# Antibody substitutions against a Mrr-like N-terminal domain

The target is a restriction system protein Mrr-like N-terminal domain-containing protein from Hyphomicrobiales.

Target sequence: MPIASRATYCRWVQNALTALGPSTPKTVYDWIRKNEAVPAADLSGLTSDGENLFEKEVRFARWQLRQEGTIISPKRGIWVLK

Starting antibody Fv, numbered sequentially along each chain: VH: QVQLQQSGAELVKPGASVKLSCKASGYSSTGRNMYWVKQRPGQGLEWIGEINLRSGKTNFNEKFKSKATLTVDKSSSTAYMQLSSLTSEDSAVYYCTRLWDGGYWGQGTLVTVSA VL: DIQMTQSPASLSVSVGETVTITCRASENIDYDLAWYQQKQGKSPQLLVYAASFLADGVPSRFSGSGSGTQYSLKINSLQSEDFGSYYCQHGEGDEMTFGGGTKLEIK

Predicted starting complex, target first:
Amino acid sequence: MPIASRATYCRWVQNALTALGPSTPKTVYDWIRKNEAVPAADLSGLTSDGENLFEKEVRFARWQLRQEGTIISPKRGIWVLK
Amino acid sequence: QVQLQQSGAELVKPGASVKLSCKASGYSSTGRNMYWVKQRPGQGLEWIGEINLRSGKTNFNEKFKSKATLTVDKSSSTAYMQLSSLTSEDSAVYYCTRLWDGGYWGQGTLVTVSA
Amino acid sequence: DIQMTQSPASLSVSVGETVTITCRASENIDYDLAWYQQKQGKSPQLLVYAASFLADGVPSRFSGSGSGTQYSLKINSLQSEDFGSYYCQHGEGDEMTFGGGTKLEIK
């Protein structure tokens, strides 16, 4: 379980895309790592299947924001705010 | 609780058109999409298209662009799909669904195209 | 367009066994994958979204995993109510694709 809430991850994704414009997932992960106060446990954590915990939660936040219409993917692998 | 209630079964002749409905109830929308899916007897699922319930914007599977027309009545939260120039290949169950966006599916509408 | 190859096409197994169904994409789909179960005569039901998140009410014996181009649905300790067809699904808009399906029969 991550320390930061899913609502916080959603805010981090929006902050990243506001700063970056259209971006790949890797660029978003790297921006959040550098620019947000991400708990160390989240950054180093693994899921039970050995996936990167932080990156998985960022993808979930993007999935949620996409369902809400806040984020779109006009091109495969590109996340865009709005 | 979201419920998607679809219109009843249709028995139609080749060459005709049919208009299917899907009423959403109990849903607080933020501009979400409704999806339409076709399933022939004993076959898999095939995506037809989608319509945004707020804007009315549509996207289609290229295979269905000339077959299906999607519309929405925003005041009643009802989505419609019209199928034109019906052939036996159009005989199927048609679902409206939110897919991964809540996981809600209508009960399906059987369309049978028979001379 | 992305092609989704689902395997196996059918499977006959006994109650209590563990089943894995796979879905391979022709390109990286970055966890944008859902799994659905369809029991005979019923509408499909969402099992998994975003590759690994269980939908509400789905028993914990179901799990989704994978990354990149390869994804799996695993059913531990198969129950008699689990028979039916399973479909993976990727995308939205003009990129929407379902896998061909897997028919799971209880031996």

All structures, and all verdicts on whether binding rises, falls or holds, are computed rather than measured.

## Trial 1: heavy-chain arginine 32 to proline, light-chain glutamate 27 to lysine

These positions lie in CDR-H1 and CDR-L1. The starting design, our first parent, has no reliable pose, so neither has known contacts. Predicted affinity is lower with the pair. The variant cannot be placed reliably either, leaving the loss unexplained.

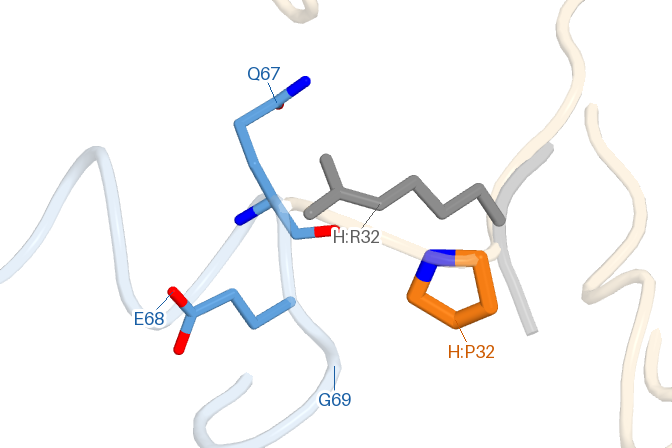
Heavy-chain arginine 32 to proline with target Gln67, Glu68 and Gly69; old side chains are gray, new ones orange and target residues blue. The close-ups each come from a single predicted structure, whose polar contacts are dashed; the text counts only contacts that most of the models share.

## Trial 2: heavy-chain lysine 57 to aspartate, light-chain methionine 96 to tryptophan

The parent's uncertain pose also hides what these CDR-H2 and CDR-L3 residues touch. The result is a predicted gain, and the variant becomes the parent.

A pose now emerges in which heavy-chain Asp57 forms a salt bridge with target Lys82, while light-chain Trp96 grazes target Arg66. Replacing a like charge with an opposite one plausibly helps, though either substitution could be responsible.

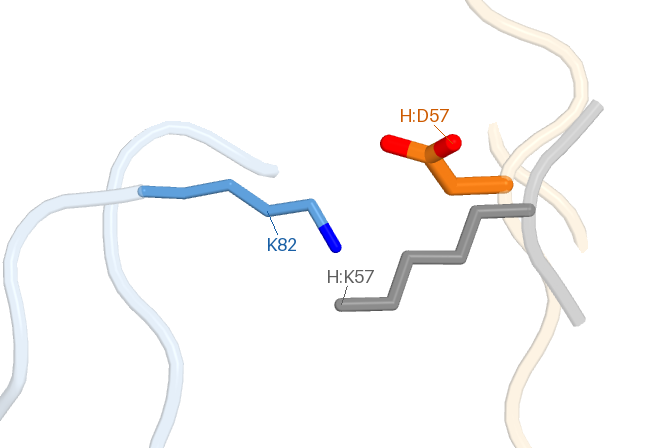
Heavy-chain lysine 57 to aspartate with target Lys82, the old binder overlaid on the new pose.

## Trial 3: heavy-chain tryptophan 100 to arginine, light-chain tyrosine 31 to lysine

Heavy-chain Trp100, in CDR-H3, rests against target Gln64 and Gln67. Light-chain Tyr31, in CDR-L1, lies against target Arg59. The variant scores far below the parent and has no dependable pose. Both substitutions trade an aromatic ring for a positive charge near an arginine-rich target helix, probably a poor match.

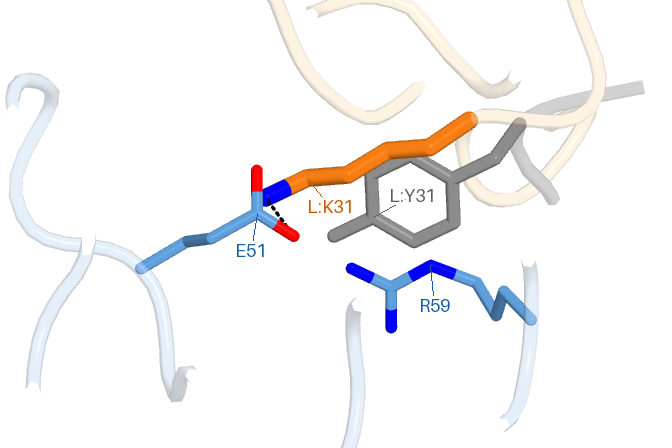
Light-chain tyrosine 31 to lysine with target Glu51 and Arg59.

## Trial 4: light-chain serine 52 to aspartate

This CDR-L2 serine hydrogen-bonds to target Lys56. The substitution is predicted to be harmless but no real help, so the parent stays.

The hydrogen bond becomes a salt bridge. Elsewhere, heavy-chain Tyr35 loses its hydrogen bond to target Gln67, and heavy-chain Trp100 exchanges target Gln64 for Arg66. These changes may cancel, or the salt bridge may barely repay the cost of stripping water from the charges.

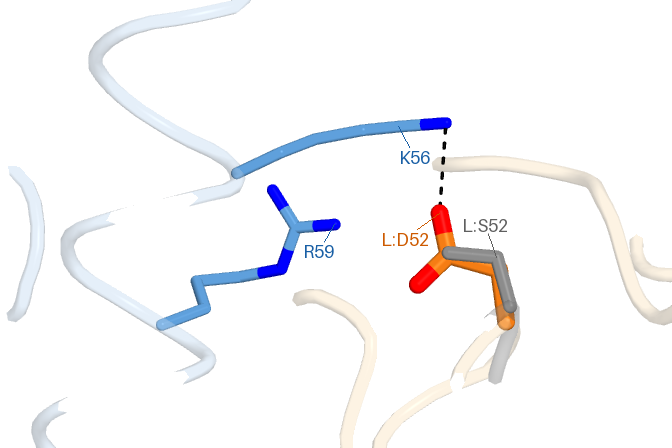
Light-chain serine 52 to aspartate with target Lys56 and Arg59.

## Trial 5: light-chain asparagine 28 to aspartate, light-chain glutamate 95 to tyrosine

Light-chain Asn28, in CDR-L1, brushes target Arg76, while light-chain Glu95, in CDR-L3, has no persistent partner. Together the substitutions are expected to reduce affinity. The pose becomes uncertain, so contacts cannot tell us which is at fault.

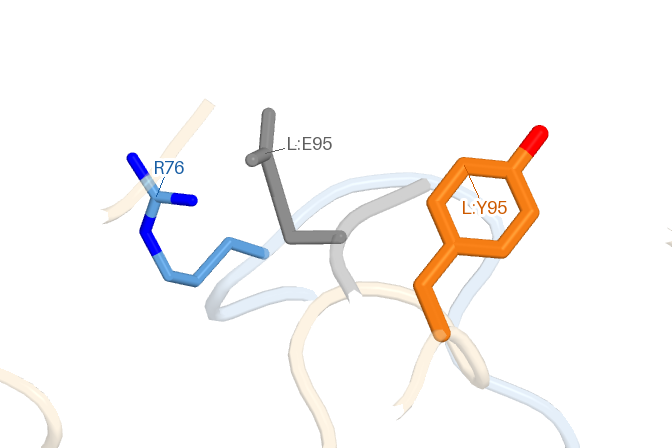
Light-chain glutamate 95 to tyrosine with target Arg76, the variant overlaid on the earlier pose.

## Trial 6: heavy-chain asparagine 33 to tyrosine, light-chain alanine 50 to glycine

Heavy-chain Asn33, in CDR-H1, hydrogen-bonds to the backbone of target Arg66 and Gln67. Light-chain Ala50, in CDR-L2, sits against target Trp63. Predicted affinity is much higher, and both substitutions carry forward.

The new tyrosine makes no lasting contact, and the glycine only skims target Trp63. The pose shifts, however: heavy-chain Trp100 gains packing on target Arg66 and a backbone hydrogen bond to target Gln67, while light-chain Asp32 meets target Trp63. Some contacts go, including light-chain Tyr49 against target Phe60. The benefit probably lies in this reseating, which we cannot credit to either substitution alone.

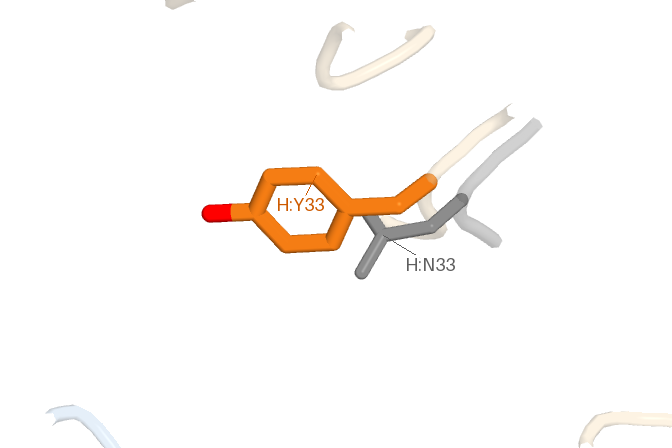
Heavy-chain asparagine 33 to tyrosine, the old binder overlaid on the new pose, with no target residue close enough to draw.

## Trial 7: heavy-chain leucine 99 to isoleucine, light-chain glutamate 92 to glycine

Heavy-chain Leu99, in CDR-H3, has no regular target contact. Light-chain Glu92, in CDR-L3, forms a salt bridge with target Arg62, lies against target Ser73 and Arg76, and hydrogen-bonds to the backbone of target Gly77. The pair brings a large predicted loss.

The pose moves, the isoleucine finds no partner, and the glycine merely grazes target Arg66. Removing an acid that links the target's helix and loop is the likelier cause, though it is not tested alone.

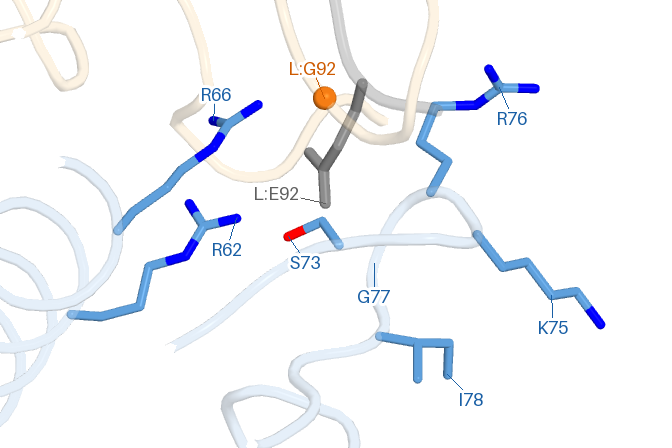
Light-chain glutamate 92 to glycine with target residues including Arg62, Ser73, Arg76 and Gly77.

## Trial 8: heavy-chain tryptophan 100 to tyrosine, light-chain aspartate 94 to proline

Heavy-chain Trp100 now contacts target Trp63, Arg66 and Gln67, while light-chain Asp94, in CDR-L3, touches nothing consistently. This variant scores below the parent.

The tyrosine loses target Arg66 and the backbone hydrogen bond to target Gln67. The proline has no stable contact, but neighboring light-chain Gly93 loses its backbone hydrogen bond to target Ser73. A smaller ring and a stiffer loop could each contribute.

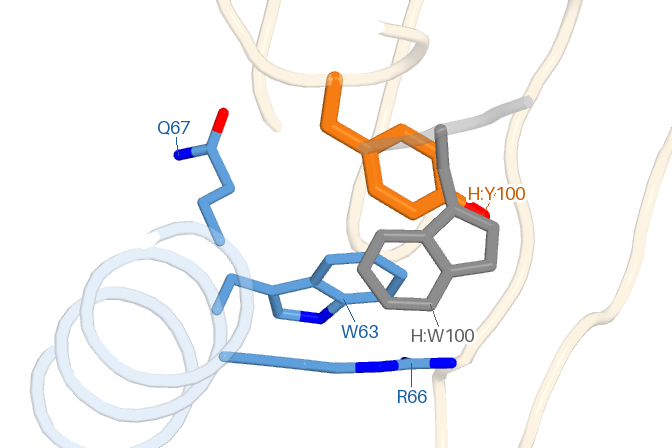
Heavy-chain tryptophan 100 to tyrosine with target Trp63, Arg66 and Gln67.

## Trial 9: light-chain glycine 91 to threonine

This CDR-L3 glycine makes only glancing contact with target Arg66. Threonine is predicted to be helpful and joins the parent.

It lightly touches target Trp63 and Arg66. Light-chain Asp32 switches its salt bridge from target Arg66 to Arg62, and light-chain Glu92 loses contacts with target Arg76 and Gly77. These exchanges do not clearly explain the gain; a small branched side chain may steady the loop.

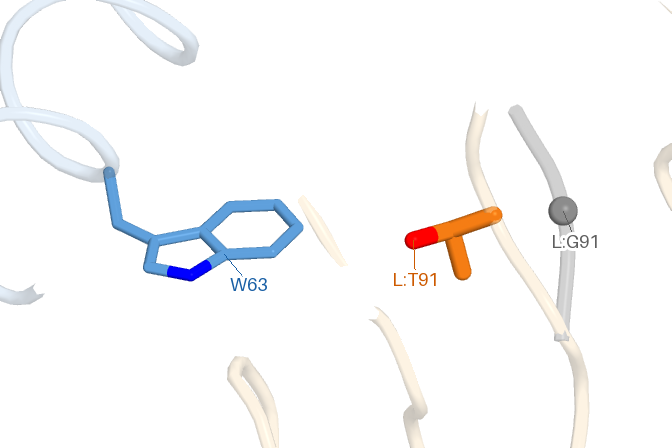
Light-chain glycine 91 to threonine with target Trp63.

## Trial 10: light-chain tyrosine 31 to lysine

The tyrosine still lies against target Arg59, and here it changes alone. Predicted affinity is far lower, with no trustworthy pose. An aromatic face can stack against arginine, whereas lysine likely repels it. This substitution could account for the loss in trial 3 by itself.

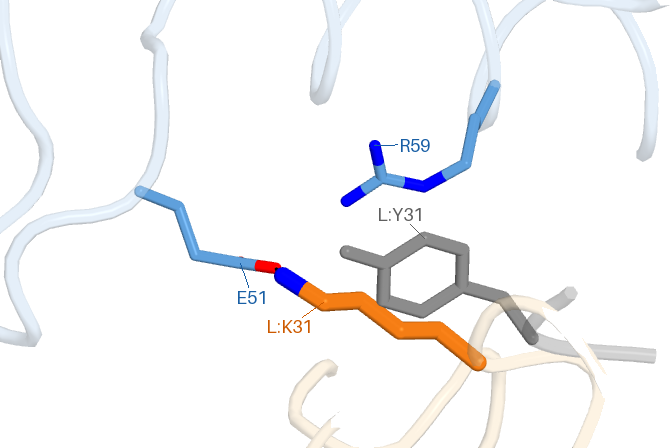
Light-chain tyrosine 31 to lysine with target Glu51 and Arg59.

## Trial 11: heavy-chain aspartate 101 to leucine, light-chain threonine 91 to arginine

Heavy-chain Asp101, in CDR-H3, skims target Gln67, and light-chain Thr91 skims target Trp63 and Arg66. The pair is predicted to be very harmful, and the pose is no longer well defined. A long positive side chain beside target Arg66 could crowd and repel it, although the leucine may also matter.

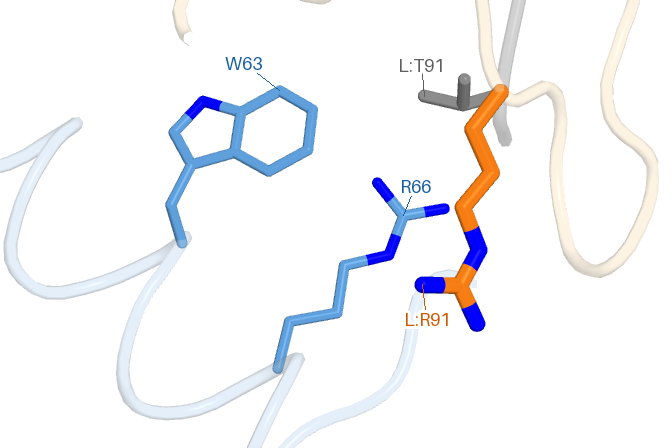
Light-chain threonine 91 to arginine with target Trp63 and Arg66.

## Trial 12: heavy-chain tyrosine 33 to aspartate, light-chain glycine 50 to proline

In the current parent, heavy-chain Tyr33 brushes target Arg66, Gly69 and Ile72, and light-chain Gly50 brushes target Trp63. The variant scores well below the parent.

The aspartate has no steady partner, while the proline presses against target Phe60 and Trp63. The binder shifts and gains some polar contacts, but heavy-chain Trp100 leaves target Trp63 and light-chain Asp32 loses its salt bridge to target Arg62. The proline's added packing may come at the cost of displacing its neighbors, though the aspartate's share is unknown.

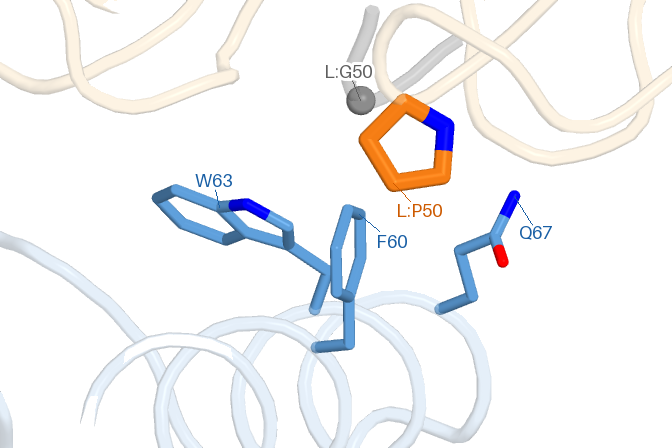
Light-chain glycine 50 to proline with target Phe60, Trp63 and Gln67, the old binder overlaid on the new pose.

## Trial 13: heavy-chain aspartate 101 to leucine, light-chain glycine 93 to leucine

Heavy-chain Asp101 just reaches target Gln67. Light-chain Gly93, in CDR-L3, shares a backbone hydrogen bond with target Ser73. The substitutions are expected to reduce affinity sharply, and no clear pose remains. Bulk may obstruct the close approach that backbone pairing needs, but the two leucines' effects cannot be separated.

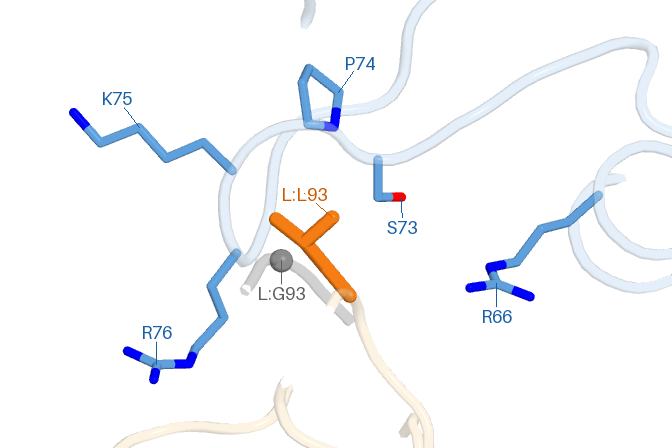
Light-chain glycine 93 to leucine with target Arg66 and Ser73 through Arg76.

## Trial 14: heavy-chain glycine 31 to leucine

This CDR-H1 glycine is in slight contact with target Gln67. Leucine produces a large predicted loss.

It finds no consistent partner. Light-chain Thr91 and Glu92 gain contacts, while light-chain Gly93 loses its hydrogen bond to target Ser73. These distant changes explain little; the heavy-chain loop may need a backbone shape that glycine adopts more easily.

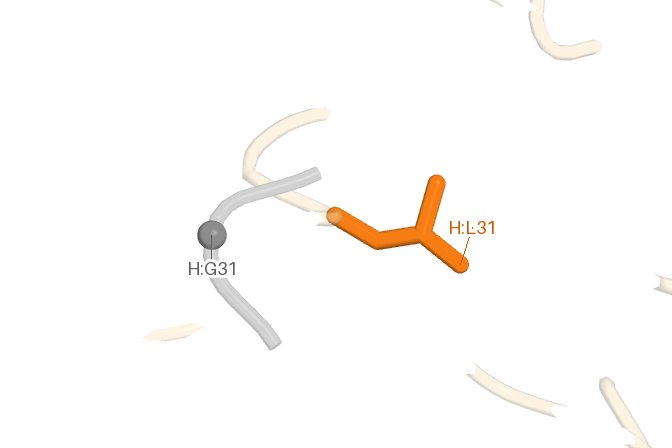
Heavy-chain glycine 31 to leucine, the old binder overlaid on the new pose, with no target residue close enough to draw.

## Trial 15: light-chain glycine 93 to isoleucine

The glycine that pairs its backbone with target Ser73 now changes alone. Predicted affinity is much lower.

Isoleucine rests against target Ser73, but the backbone hydrogen bond disappears. Despite new contacts elsewhere, light-chain His90 leaves target Arg76, and light-chain Phe53 leaves target Arg59 and Trp63. In keeping with trial 13, a bulky side chain seems to spoil the fit against this target loop.

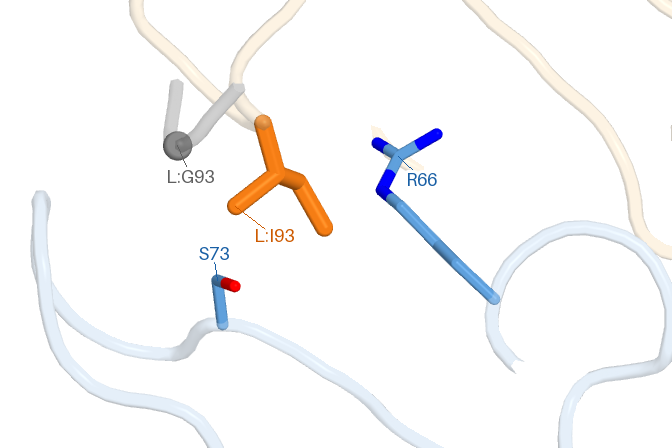
Light-chain glycine 93 to isoleucine with target Arg66 and Ser73, the old binder overlaid on the new pose.

## Trial 16: heavy-chain aspartate 101 to asparagine

The aspartate has only marginal contact with target Gln67. Its neutral counterpart is expected to enhance affinity and is kept.

The pose shifts, placing the asparagine against target Phe60. Heavy-chain Tyr33 and Tyr35 engage target Gln67, and heavy-chain Leu99 meets target Trp63, while heavy-chain Trp100 gives up packing on target Trp63 and Arg66. A neutral amide is probably easier to bury beside an aromatic ring than a carboxylate. Leucine is neutral too, but appears here only alongside other suspect substitutions.

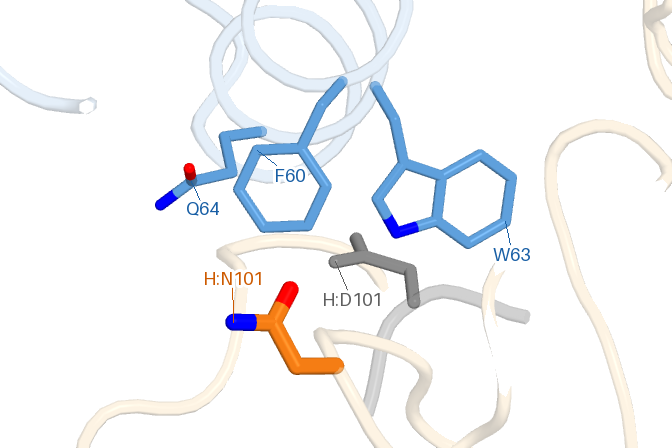
Heavy-chain aspartate 101 to asparagine with target Phe60, Trp63 and Gln64, the old binder overlaid on the new pose.

## Trial 17: heavy-chain leucine 99 to isoleucine, light-chain tyrosine 31 to lysine

Heavy-chain Leu99 now sits against target Trp63, and light-chain Tyr31 remains on target Arg59. The variant scores far below the parent and cannot be placed with confidence. Given trial 10, the lysine probably suffices to explain this, so we learn little about the isoleucine.

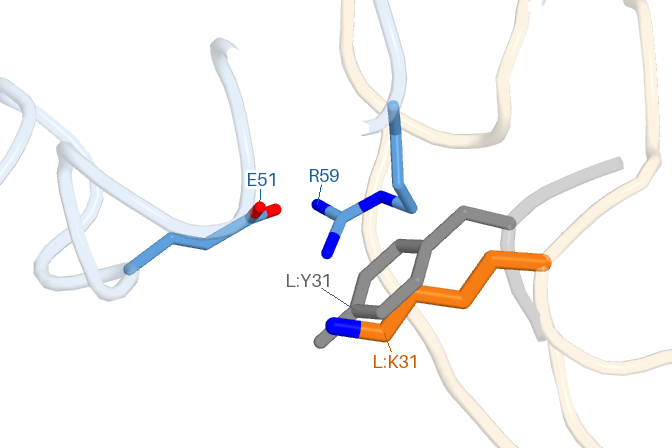
Light-chain tyrosine 31 to lysine with target Glu51 and Arg59.

## Trial 18: heavy-chain tryptophan 100 to tyrosine

The tryptophan lies across target Gln64, Gln67 and Glu68 and makes a backbone hydrogen bond to target Trp63. Tyrosine gives a predicted loss.

It keeps that packing and hydrogen-bonds to target Gln64 and Glu68, but the bond to target Trp63 goes. Heavy-chain Leu99 also leaves target Trp63, and light-chain Glu92 loses its hydrogen bond to target Ser73. The larger indole ring seems to seat the binder better, consistent with trial 8.

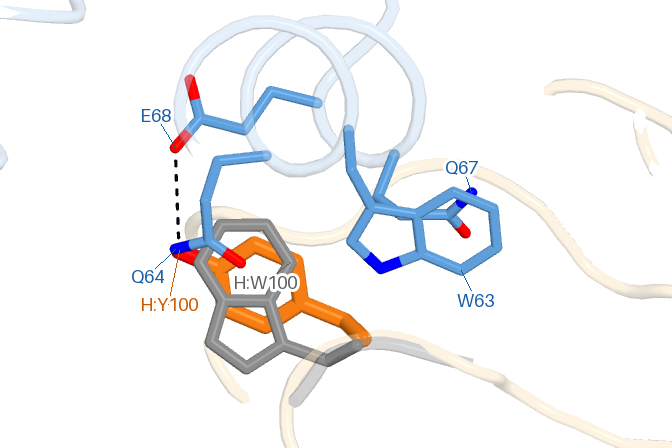
Heavy-chain tryptophan 100 to tyrosine with target Trp63, Gln64, Gln67 and Glu68.

## The resulting design

The best design comes from trial 16, with a confident modelled interface and predicted affinity far above the start. It has acquired heavy-chain Tyr33, Asp57 and Asn101, and light-chain Gly50, Thr91 and Trp96.

Final sequence: VH: QVQLQQSGAELVKPGASVKLSCKASGYSSTGRYMYWVKQRPGQGLEWIGEINLRSGDTNFNEKFKSKATLTVDKSSSTAYMQLSSLTSEDSAVYYCTRLWNGGYWGQGTLVTVSA VL: DIQMTQSPASLSVSVGETVTITCRASENIDYDLAWYQQKQGKSPQLLVYGASFLADGVPSRFSGSGSGTQYSLKINSLQSEDFGSYYCQHTEGDEWTFGGGTKLEIK

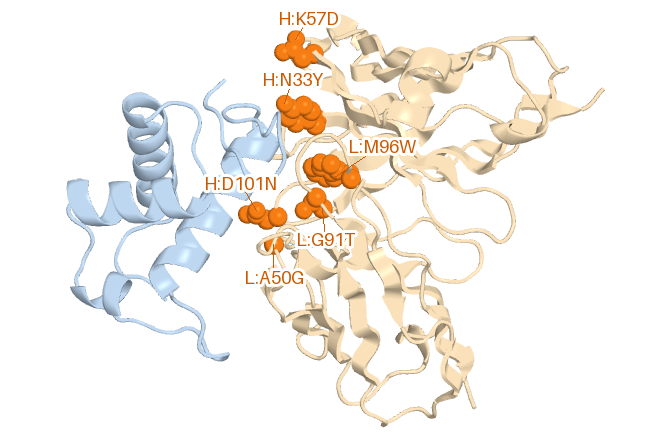
The final complex, with the target pale blue, the binder pale orange and side chains that differ from the start as orange spheres.

## What this target wants from a binder

Along the target helix, the predictions favor aromatic and uncharged side chains. Single substitutions support light-chain Tyr31 against target Arg59, heavy-chain Trp100 across target Gln64, Gln67 and Glu68, and heavy-chain Asn101 beside target Phe60. Light-chain Tyr49 and Phe53 and heavy-chain Leu99 help cover target Phe60 and Trp63, while heavy-chain Tyr33 and Tyr35 hold target Gln67.

Acids meet the target's positive charges in the model. Light-chain Asp32 and Glu92 pair with target Arg62, and light-chain Glu27 and Glu95 with target Arg76. Heavy-chain Glu50 and Asp57 pair with target Arg66 and Lys82, respectively. None of these is tested alone, and an added salt bridge to target Lys56 brings no predicted gain.

The predictions also favor glycine at heavy-chain 31 and light-chain 93, and threonine over glycine at light-chain 91. They argue against bulk at those two retained glycines, a smaller ring at heavy-chain 100, and new positive charge facing the target's arginines, most clearly at light-chain 31.